# A nanobody against a STAS domain

The binder covers a surface of a STAS domain-containing protein from Bacteroidota where an exposed β-strand runs beside two helices. The nanobody's CDR3 pairs with that strand, while CDR1 and CDR2 reach aromatic and basic side chains on the helices.

Target sequence: MALTITRQENTFKVEGQLNTATVSNFKTHLVLMLNCLSQITIDIDKVSKIDTSGLDAIKTLYNNAKAWNKHFAIVGEGCKDIYEELRLTSV

Starting nanobody: QVQLAETGGGLVQPGGARTLSCAASESVDEIFEAGWYRQAPGKPRELVAEIDDDGNTDYGDSLKGRFTISRDNAANTVNLQMNNLAPEDTALYYCNALLQRRSVLFLYWGQGTQVTVSS

The two are predicted to dock like this:
Amino acid sequence: MALTITRQENTFKVEGQLNTATVSNFKTHLVLMLNCLSQITIDIDKVSKIDTSGLDAIKTLYNNAKAWNKHFAIVGEGCKDIYEELRLTSV
Amino acid sequence: QVQLAETGGGLVQPGGARTLSCAASESVDEIFEAGWYRQAPGKPRELVAEIDDDGNTDYGDSLKGRFTISRDNAANTVNLQMNNLAPEDTALYYCNALLQRRSVLFLYWGQGTQVTVSS
Repeated sequence: MALTITRQENTFKVEGQLNTATVSNFKTHLVLMLNCLSQITIDIDKVSKIDTSGLDAIKTLYNNAKAWNKHFAIVGEGCKDIYEELRLTSV
Repeated sequence: QVQLAETGGGLVQPGGARTLSCAASESVDEIFEAGWYRQAPGKPRELVAEIDDDGNTDYGDSLKGRFTISRDNAANTVNLQMNNLAPEDTALYYCNALLQRRSVLFLYWGQGTQVTVSS
């Protein structure tokens, strides 16, 4: 099992690797949740690797949250890599 | 918990000017992107202006030339200067920002400030 997502209220704990093999399920699930909820928090503390496809999926969630007037937060040690991706307008 | 606060709204005469300010409720480590949006009754929320951490700006199509977004580093705010206001500018104005505090990235919206241009 390459990626697991467990929900606690509006927080989604992600465990494993975010890569081309896992990102589709991650994105589909969390885009649906973002659409249904007023806010989501993504906890990446147990994500061991995030490649470019994983970063692009998180950027998609951010763009959707902005377009849908939703609150959005990311917590965990991988936050630095996500910050760098969001600062750059393209990767 | 960090929140965004808008100030500067109120009643203004046609042709008048207003400056809106957006500030975080707590100290933040970085503001990467911020913007102003507005929503008139019965209309969707629309972009007014946005500014990124490189200083690049973008504006709603009908608003170029009258509205200016800027960062005020001394006040640690993101400001919207609005000039030559007309009744069609009447709306609830919201700010949003992508910001960081410690190991958390936030995309947050303020509660909004009303700008009313008398007809």

All structures and binding outcomes here are predictions from modeled complexes, not measurements. Numbering is sequential along each chain rather than by an antibody scheme. Each step mutates the incumbent, the best binder design so far.

## The CDR3 strand and its neighbors

Leu105Ile, applied to the starting nanobody, yields a looser predicted binder. Leu105 in CDR3 pairs backbone to backbone with target Ile74 and packs against Ile74 and Tyr83. The variant has no reliable modeled placement, but isoleucine's branch near the backbone may fit this site poorly.

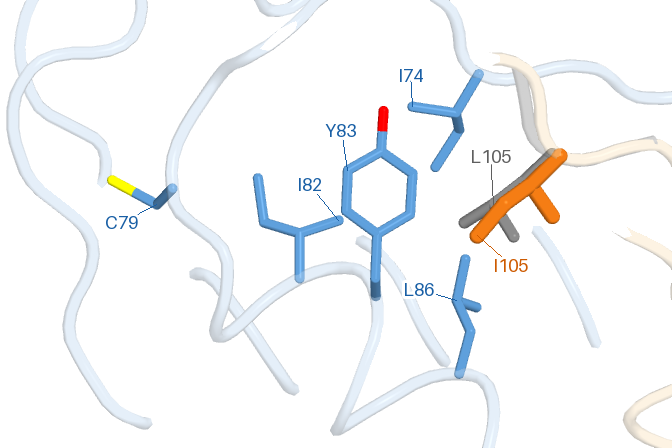
Leu105Ile near target Ile74 and Tyr83, with the old side chain gray, the new one orange and target residues blue. These views use one predicted model apiece and draw its polar contacts as dashes; some don't hold up in repeat predictions, and the text doesn't count them.

Calculations indicate that Asn96Ser disfavors complex formation. Asn96, at the base of CDR3, only grazes target Lys66, and the serine variant cannot be positioned with confidence. So marginal a contact does not explain the loss.

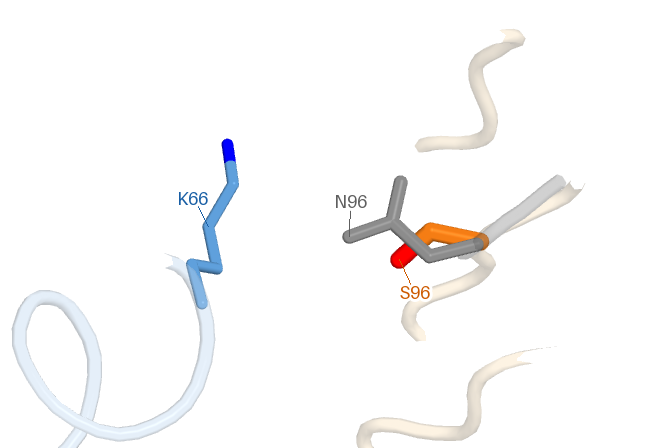
Asn96Ser beside target Lys66.

Leu107Glu is predicted to be a large setback for binding. Leu107 in CDR3 lies against target Tyr62, Ala65, Lys66 and Phe72, and hydrogen-bonds to Phe72 through the backbone. The variant's placement is uncertain; burying a carboxylate among these mostly nonpolar surfaces is probably costly, even with a lysine nearby.

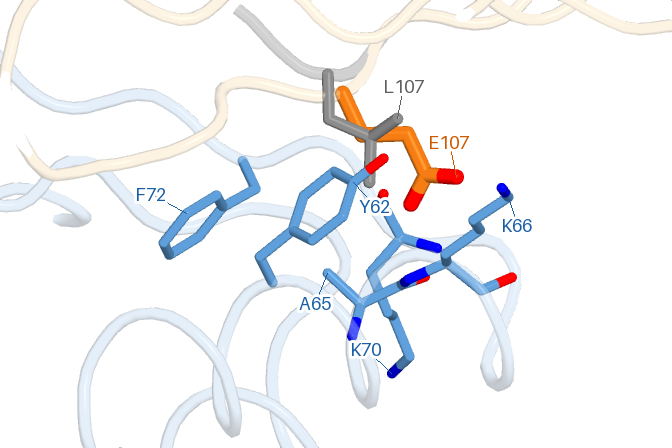
Leu107Glu, overlaid on the earlier design's pose, among target Tyr62, Ala65, Lys66 and Phe72.

Leu105Ser is likely to be highly detrimental to binding. No dependable pose emerges, but a small polar serine could hardly replace leucine's packing on target Ile74 and Tyr83. Taken with isoleucine, this suggests that both nonpolar bulk and shape matter here.

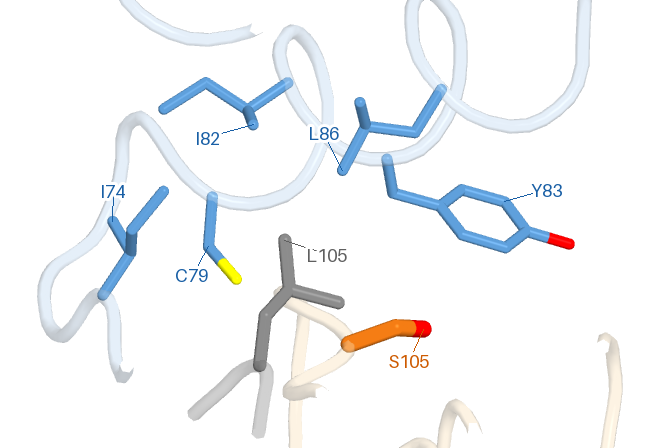
Leu105Ser, overlaid on the earlier design's pose, near target Ile74 and Tyr83.

For Phe32Leu + Ser103Gly, the computed verdict is a greatly impaired binder. Phe32 in CDR1 packs on target Tyr83, and Ser103 in CDR3 makes a backbone hydrogen bond with target Gly76. Lost aromatic packing or a floppier loop could be responsible, but the pose is unresolved and the mutations cannot be separated. The starting design remains the incumbent.

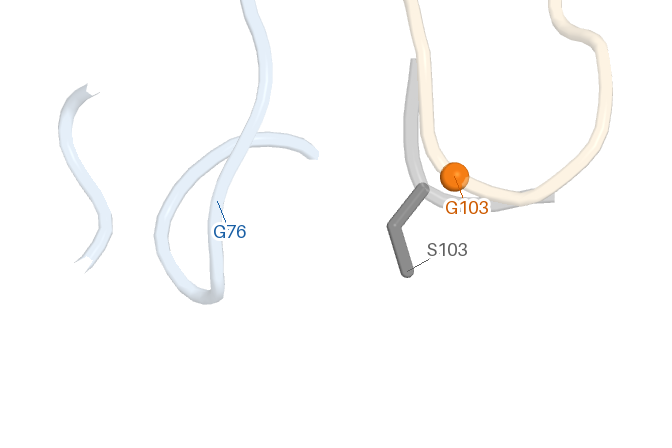
Ser103Gly beside target Gly76.

## CDR3 between the strand and the helices

Gln100Tyr yields a tighter predicted binder and is carried forward. Gln100 in CDR3 has no lasting target contact, whereas tyrosine packs on target Cys79 and Lys80. The ring plausibly covers helix surface that glutamine leaves unused. Binder Phe32 also reaches Lys80, although framework Trp109 loses its packing on target His71.

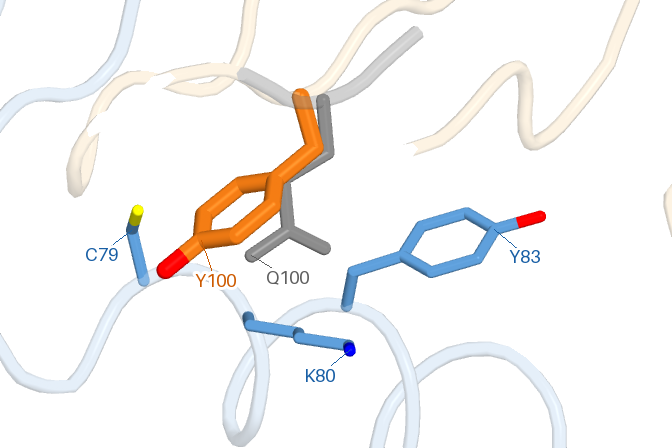
Gln100Tyr near target Cys79, Lys80 and Tyr83.

Calculations indicate that Val104Gly favors complex formation, and it joins the incumbent. Valine packs on target Val75; glycine merely brushes Ile74, Val75 and Cys79. Elsewhere, binder Phe106 gains packing on target Ala73, Arg45 hydrogen-bonds to target Asn69, and Asp53 to target Tyr83, while Leu105 loses its packing on Ile74. Removing the side chain may let CDR3 settle differently.

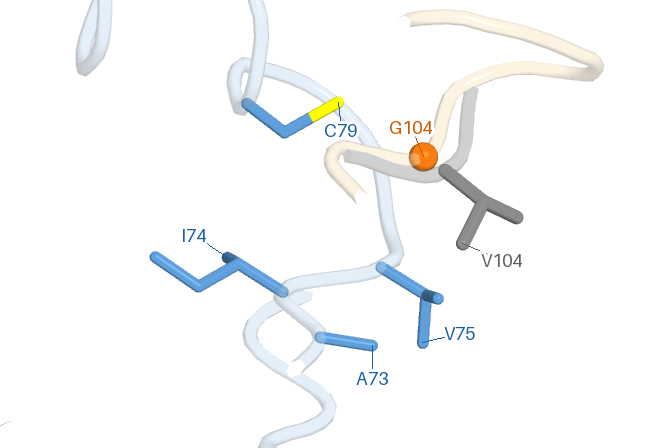
Val104Gly near target Ala73, Ile74, Val75 and Cys79.

Ser103Arg + Leu107Phe is a predicted improvement for binding, and both mutations are kept. Arg103 retains the backbone bond to target Gly76, packs against it, and adds salt bridges to target Asp45 and Glu77. Phe107 keeps leucine's partners with a larger side chain. CDR1 gains packing on target Tyr83, Leu86 and Arg87, while the newly acquired hydrogen bonds to Asn69 and Tyr83 lapse. Charge pairing and fuller packing are both plausible causes; neither is isolated.

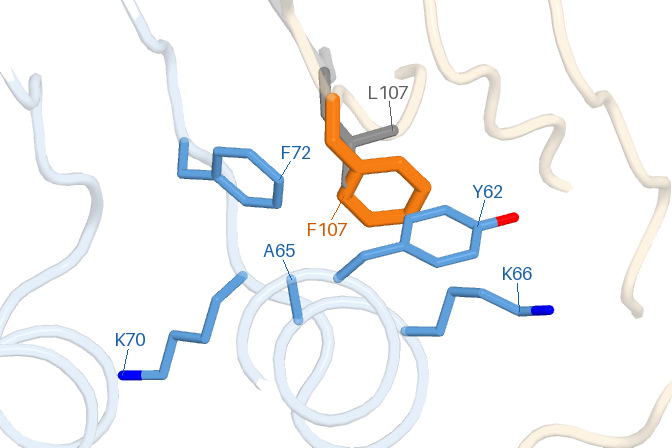
Leu107Phe among target Tyr62, Ala65, Lys66 and Phe72.

Asn96Val + Tyr100His is likely to be strongly detrimental to binding. Valine gives up asparagine's faint contact with target Lys66. Tyr100 by now packs on target Lys80 and Tyr83, and the smaller, more polar histidine keeps only Tyr83. Some CDR1 packing also disappears. Either mutation could be responsible, especially as serine at 96 also fares poorly.

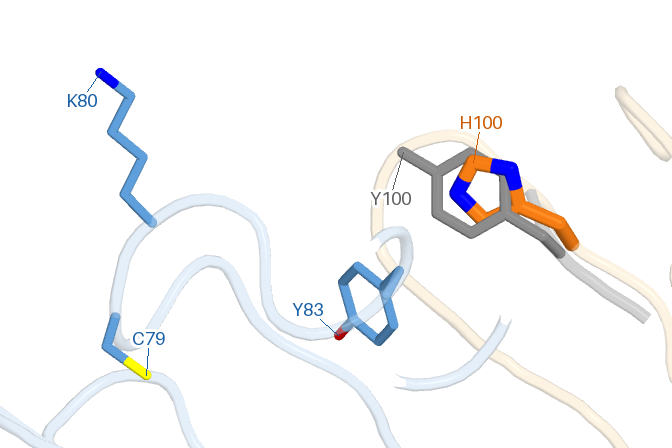
Tyr100His near target Cys79, Lys80 and Tyr83.

For Tyr108Gly, the computed verdict is an equivalent binder, so the incumbent stays. Tyrosine, at the end of CDR3, packs on target His71, which glycine scarcely reaches. Binder Leu105 gains packing on target Leu86, while Asp53 loses its salt bridge to target Arg87. The ring appears dispensable, perhaps because other contacts rearrange.

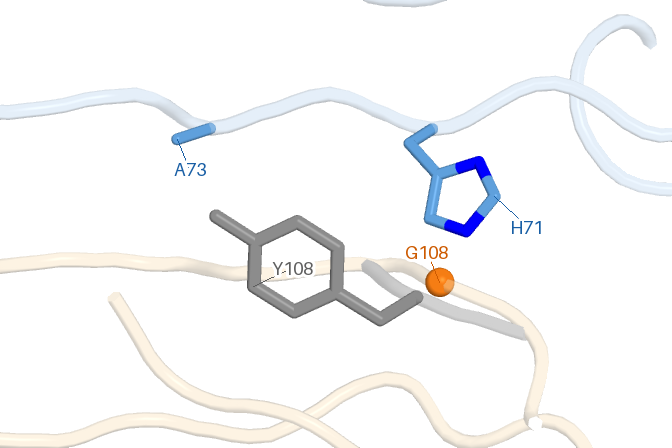
Tyr108Gly near target His71 and Ala73.

## CDR1 and CDR3 along the helices

Glu33Asn yields a tighter predicted binder and enters the incumbent. Glutamate in CDR1 hydrogen-bonds to target Tyr62; asparagine bonds instead to the backbone of target Leu86. Its amide can donate a hydrogen bond to a backbone carbonyl, which a carboxylate cannot, and this may explain the gain. Binder Tyr100 also regains packing on target Cys79.

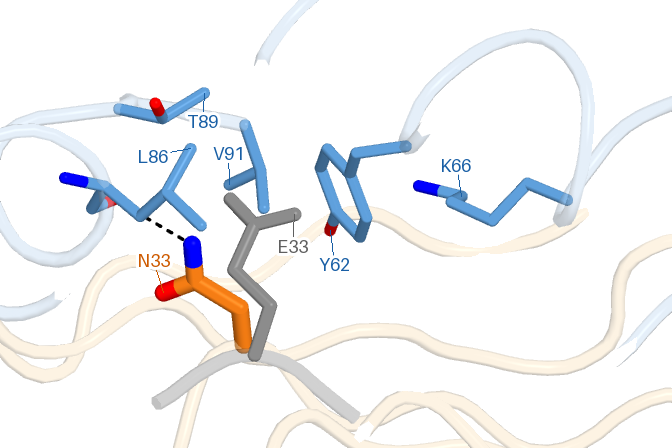
Glu33Asn near target Tyr62, Lys66 and Leu86.

Calculations indicate that Phe32Tyr disfavors complex formation. Phenylalanine packs on target Tyr83, Leu86 and Arg87, but tyrosine keeps only Arg87. The added hydroxyl may displace CDR1: binder Asn33 picks up contacts with Arg87, and binder Glu30 comes close to the like-charged target Glu84.

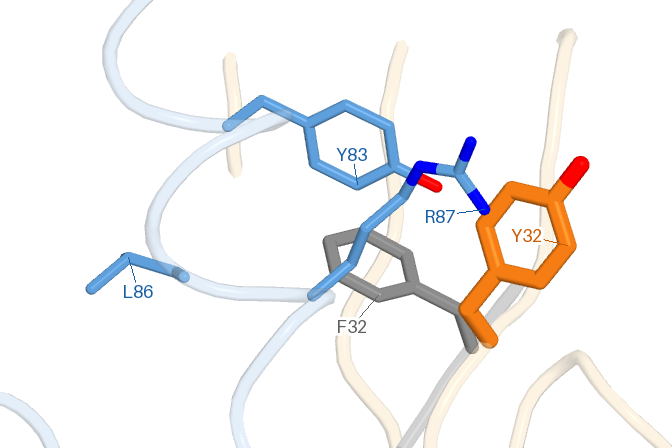
Phe32Tyr near target Tyr83, Leu86 and Arg87.

Gly104Tyr + Phe107Leu is a predicted setback for binding. Tyr104 packs on target Val75, where glycine has only glancing contacts nearby, and Leu107 keeps all of phenylalanine's partners. Bulk at 104 may hinder the loop, consistent with the valine result, but the smaller side chain at 107 could also contribute.

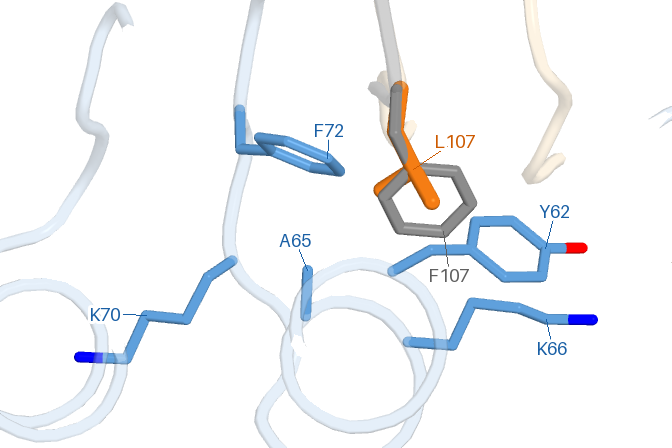
Phe107Leu among target Tyr62, Ala65, Lys66 and Phe72.

Asn33Asp is likely to be detrimental to binding. Aspartate gives up the bond to the target Leu86 backbone and turns to target Tyr62, as glutamate does. Binder Glu30 and Tyr100 lose packing on target Tyr83, and Phe32 on Leu86, despite some gains elsewhere. Because aspartate matches asparagine in size, the neutral amide seems to matter more than shortness.

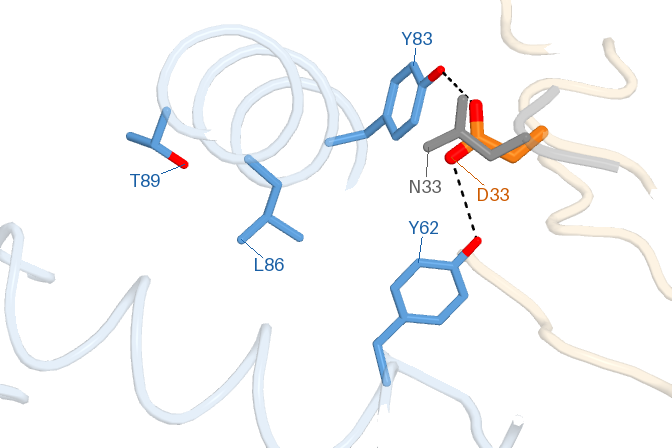
Asn33Asp near target Tyr62, Tyr83 and Leu86.

## The target's tail and the Phe72 pocket

For Asp52Tyr, the computed verdict is an equivalent binder, and it is not adopted. Asp52 in CDR2 packs on target Ser90 and Val91 and hydrogen-bonds to the Val91 backbone. Tyrosine touches only Ser90, suggesting that the Val91 contacts contribute little.

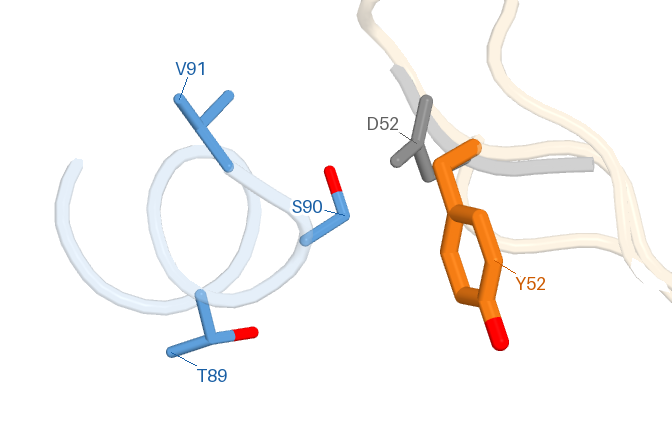
Asp52Tyr beside target Thr89, Ser90 and Val91.

Phe107Tyr yields a binder predicted to match the incumbent, which keeps phenylalanine. The packing on target Tyr62, Ala65, Lys66 and Phe72 persists, as does the backbone bond. This pocket apparently accommodates a hydroxyl without rewarding it.

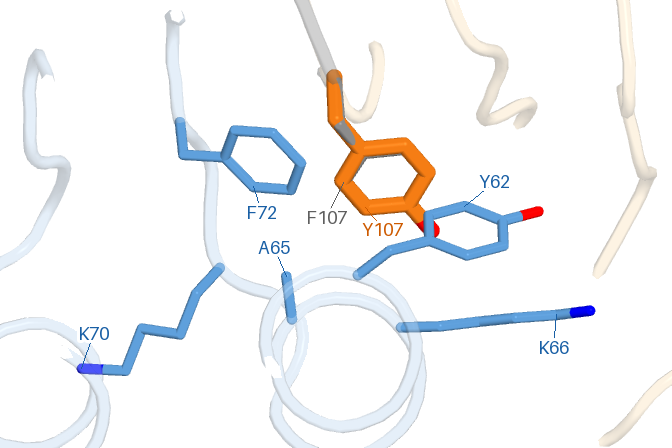
Phe107Tyr among target Tyr62, Ala65, Lys66 and Phe72.

Calculations indicate that Asp52Leu is neutral toward complex formation, leaving the incumbent unchanged. Like tyrosine, leucine keeps target Ser90 and loses Val91. The end of the target chain may be too mobile to discriminate among these side chains.

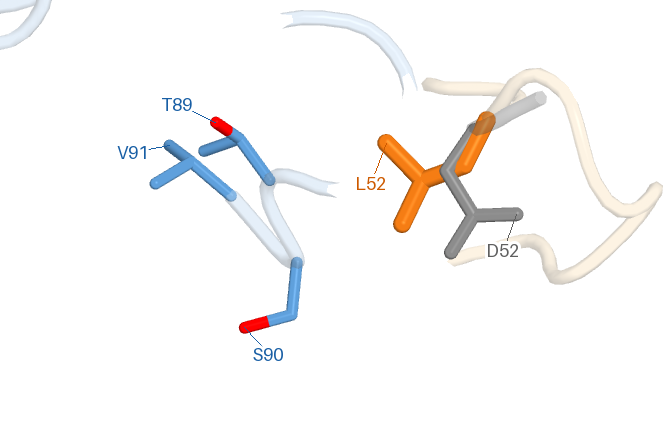
Asp52Leu beside target Thr89, Ser90 and Val91.

## What the target wants

The best design carries Glu33Asn + Gln100Tyr + Ser103Arg + Val104Gly + Leu107Phe. It is predicted to bind far better than the start, with a confidently modeled interface.

Final nanobody: QVQLAETGGGLVQPGGARTLSCAASESVDEIFNAGWYRQAPGKPRELVAEIDDDGNTDYGDSLKGRFTISRDNAANTVNLQMNNLAPEDTALYYCNALLYRRRGLFFYWGQGTQVTVSS

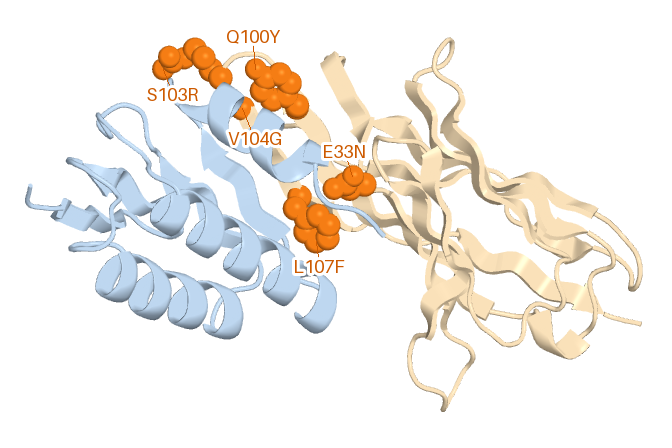
The final complex, with the target pale blue, the binder pale orange and side chains that differ from the start as orange spheres.

The predictions favor a CDR3 that pairs with the backbone of target Phe72, Ile74 and Gly76, anchored by leucine at binder position 105 and phenylalanine or tyrosine at 107. They favor glycine at 104, and tyrosine at 100 against target Cys79, Lys80 and Tyr83. Arginine at 103 complements target Asp45 and Glu77, though its benefit is seen only together with Phe107.

In CDR1, the models prefer phenylalanine at 32 against target Tyr83, Leu86 and Arg87, and asparagine at 33 bonded to the Leu86 backbone. Binder Glu50 and Asp53 form salt bridges with target Lys66 and Arg87, but their importance is untested. Binder positions 52 and 108 tolerate the substitutions tried.

The predictions argue against acids at binder positions 33 and 107, isoleucine or serine at 105, tyrosine at 32 and probably bulk at 104. Binder Asn96 is best retained, although its contacts do not show why.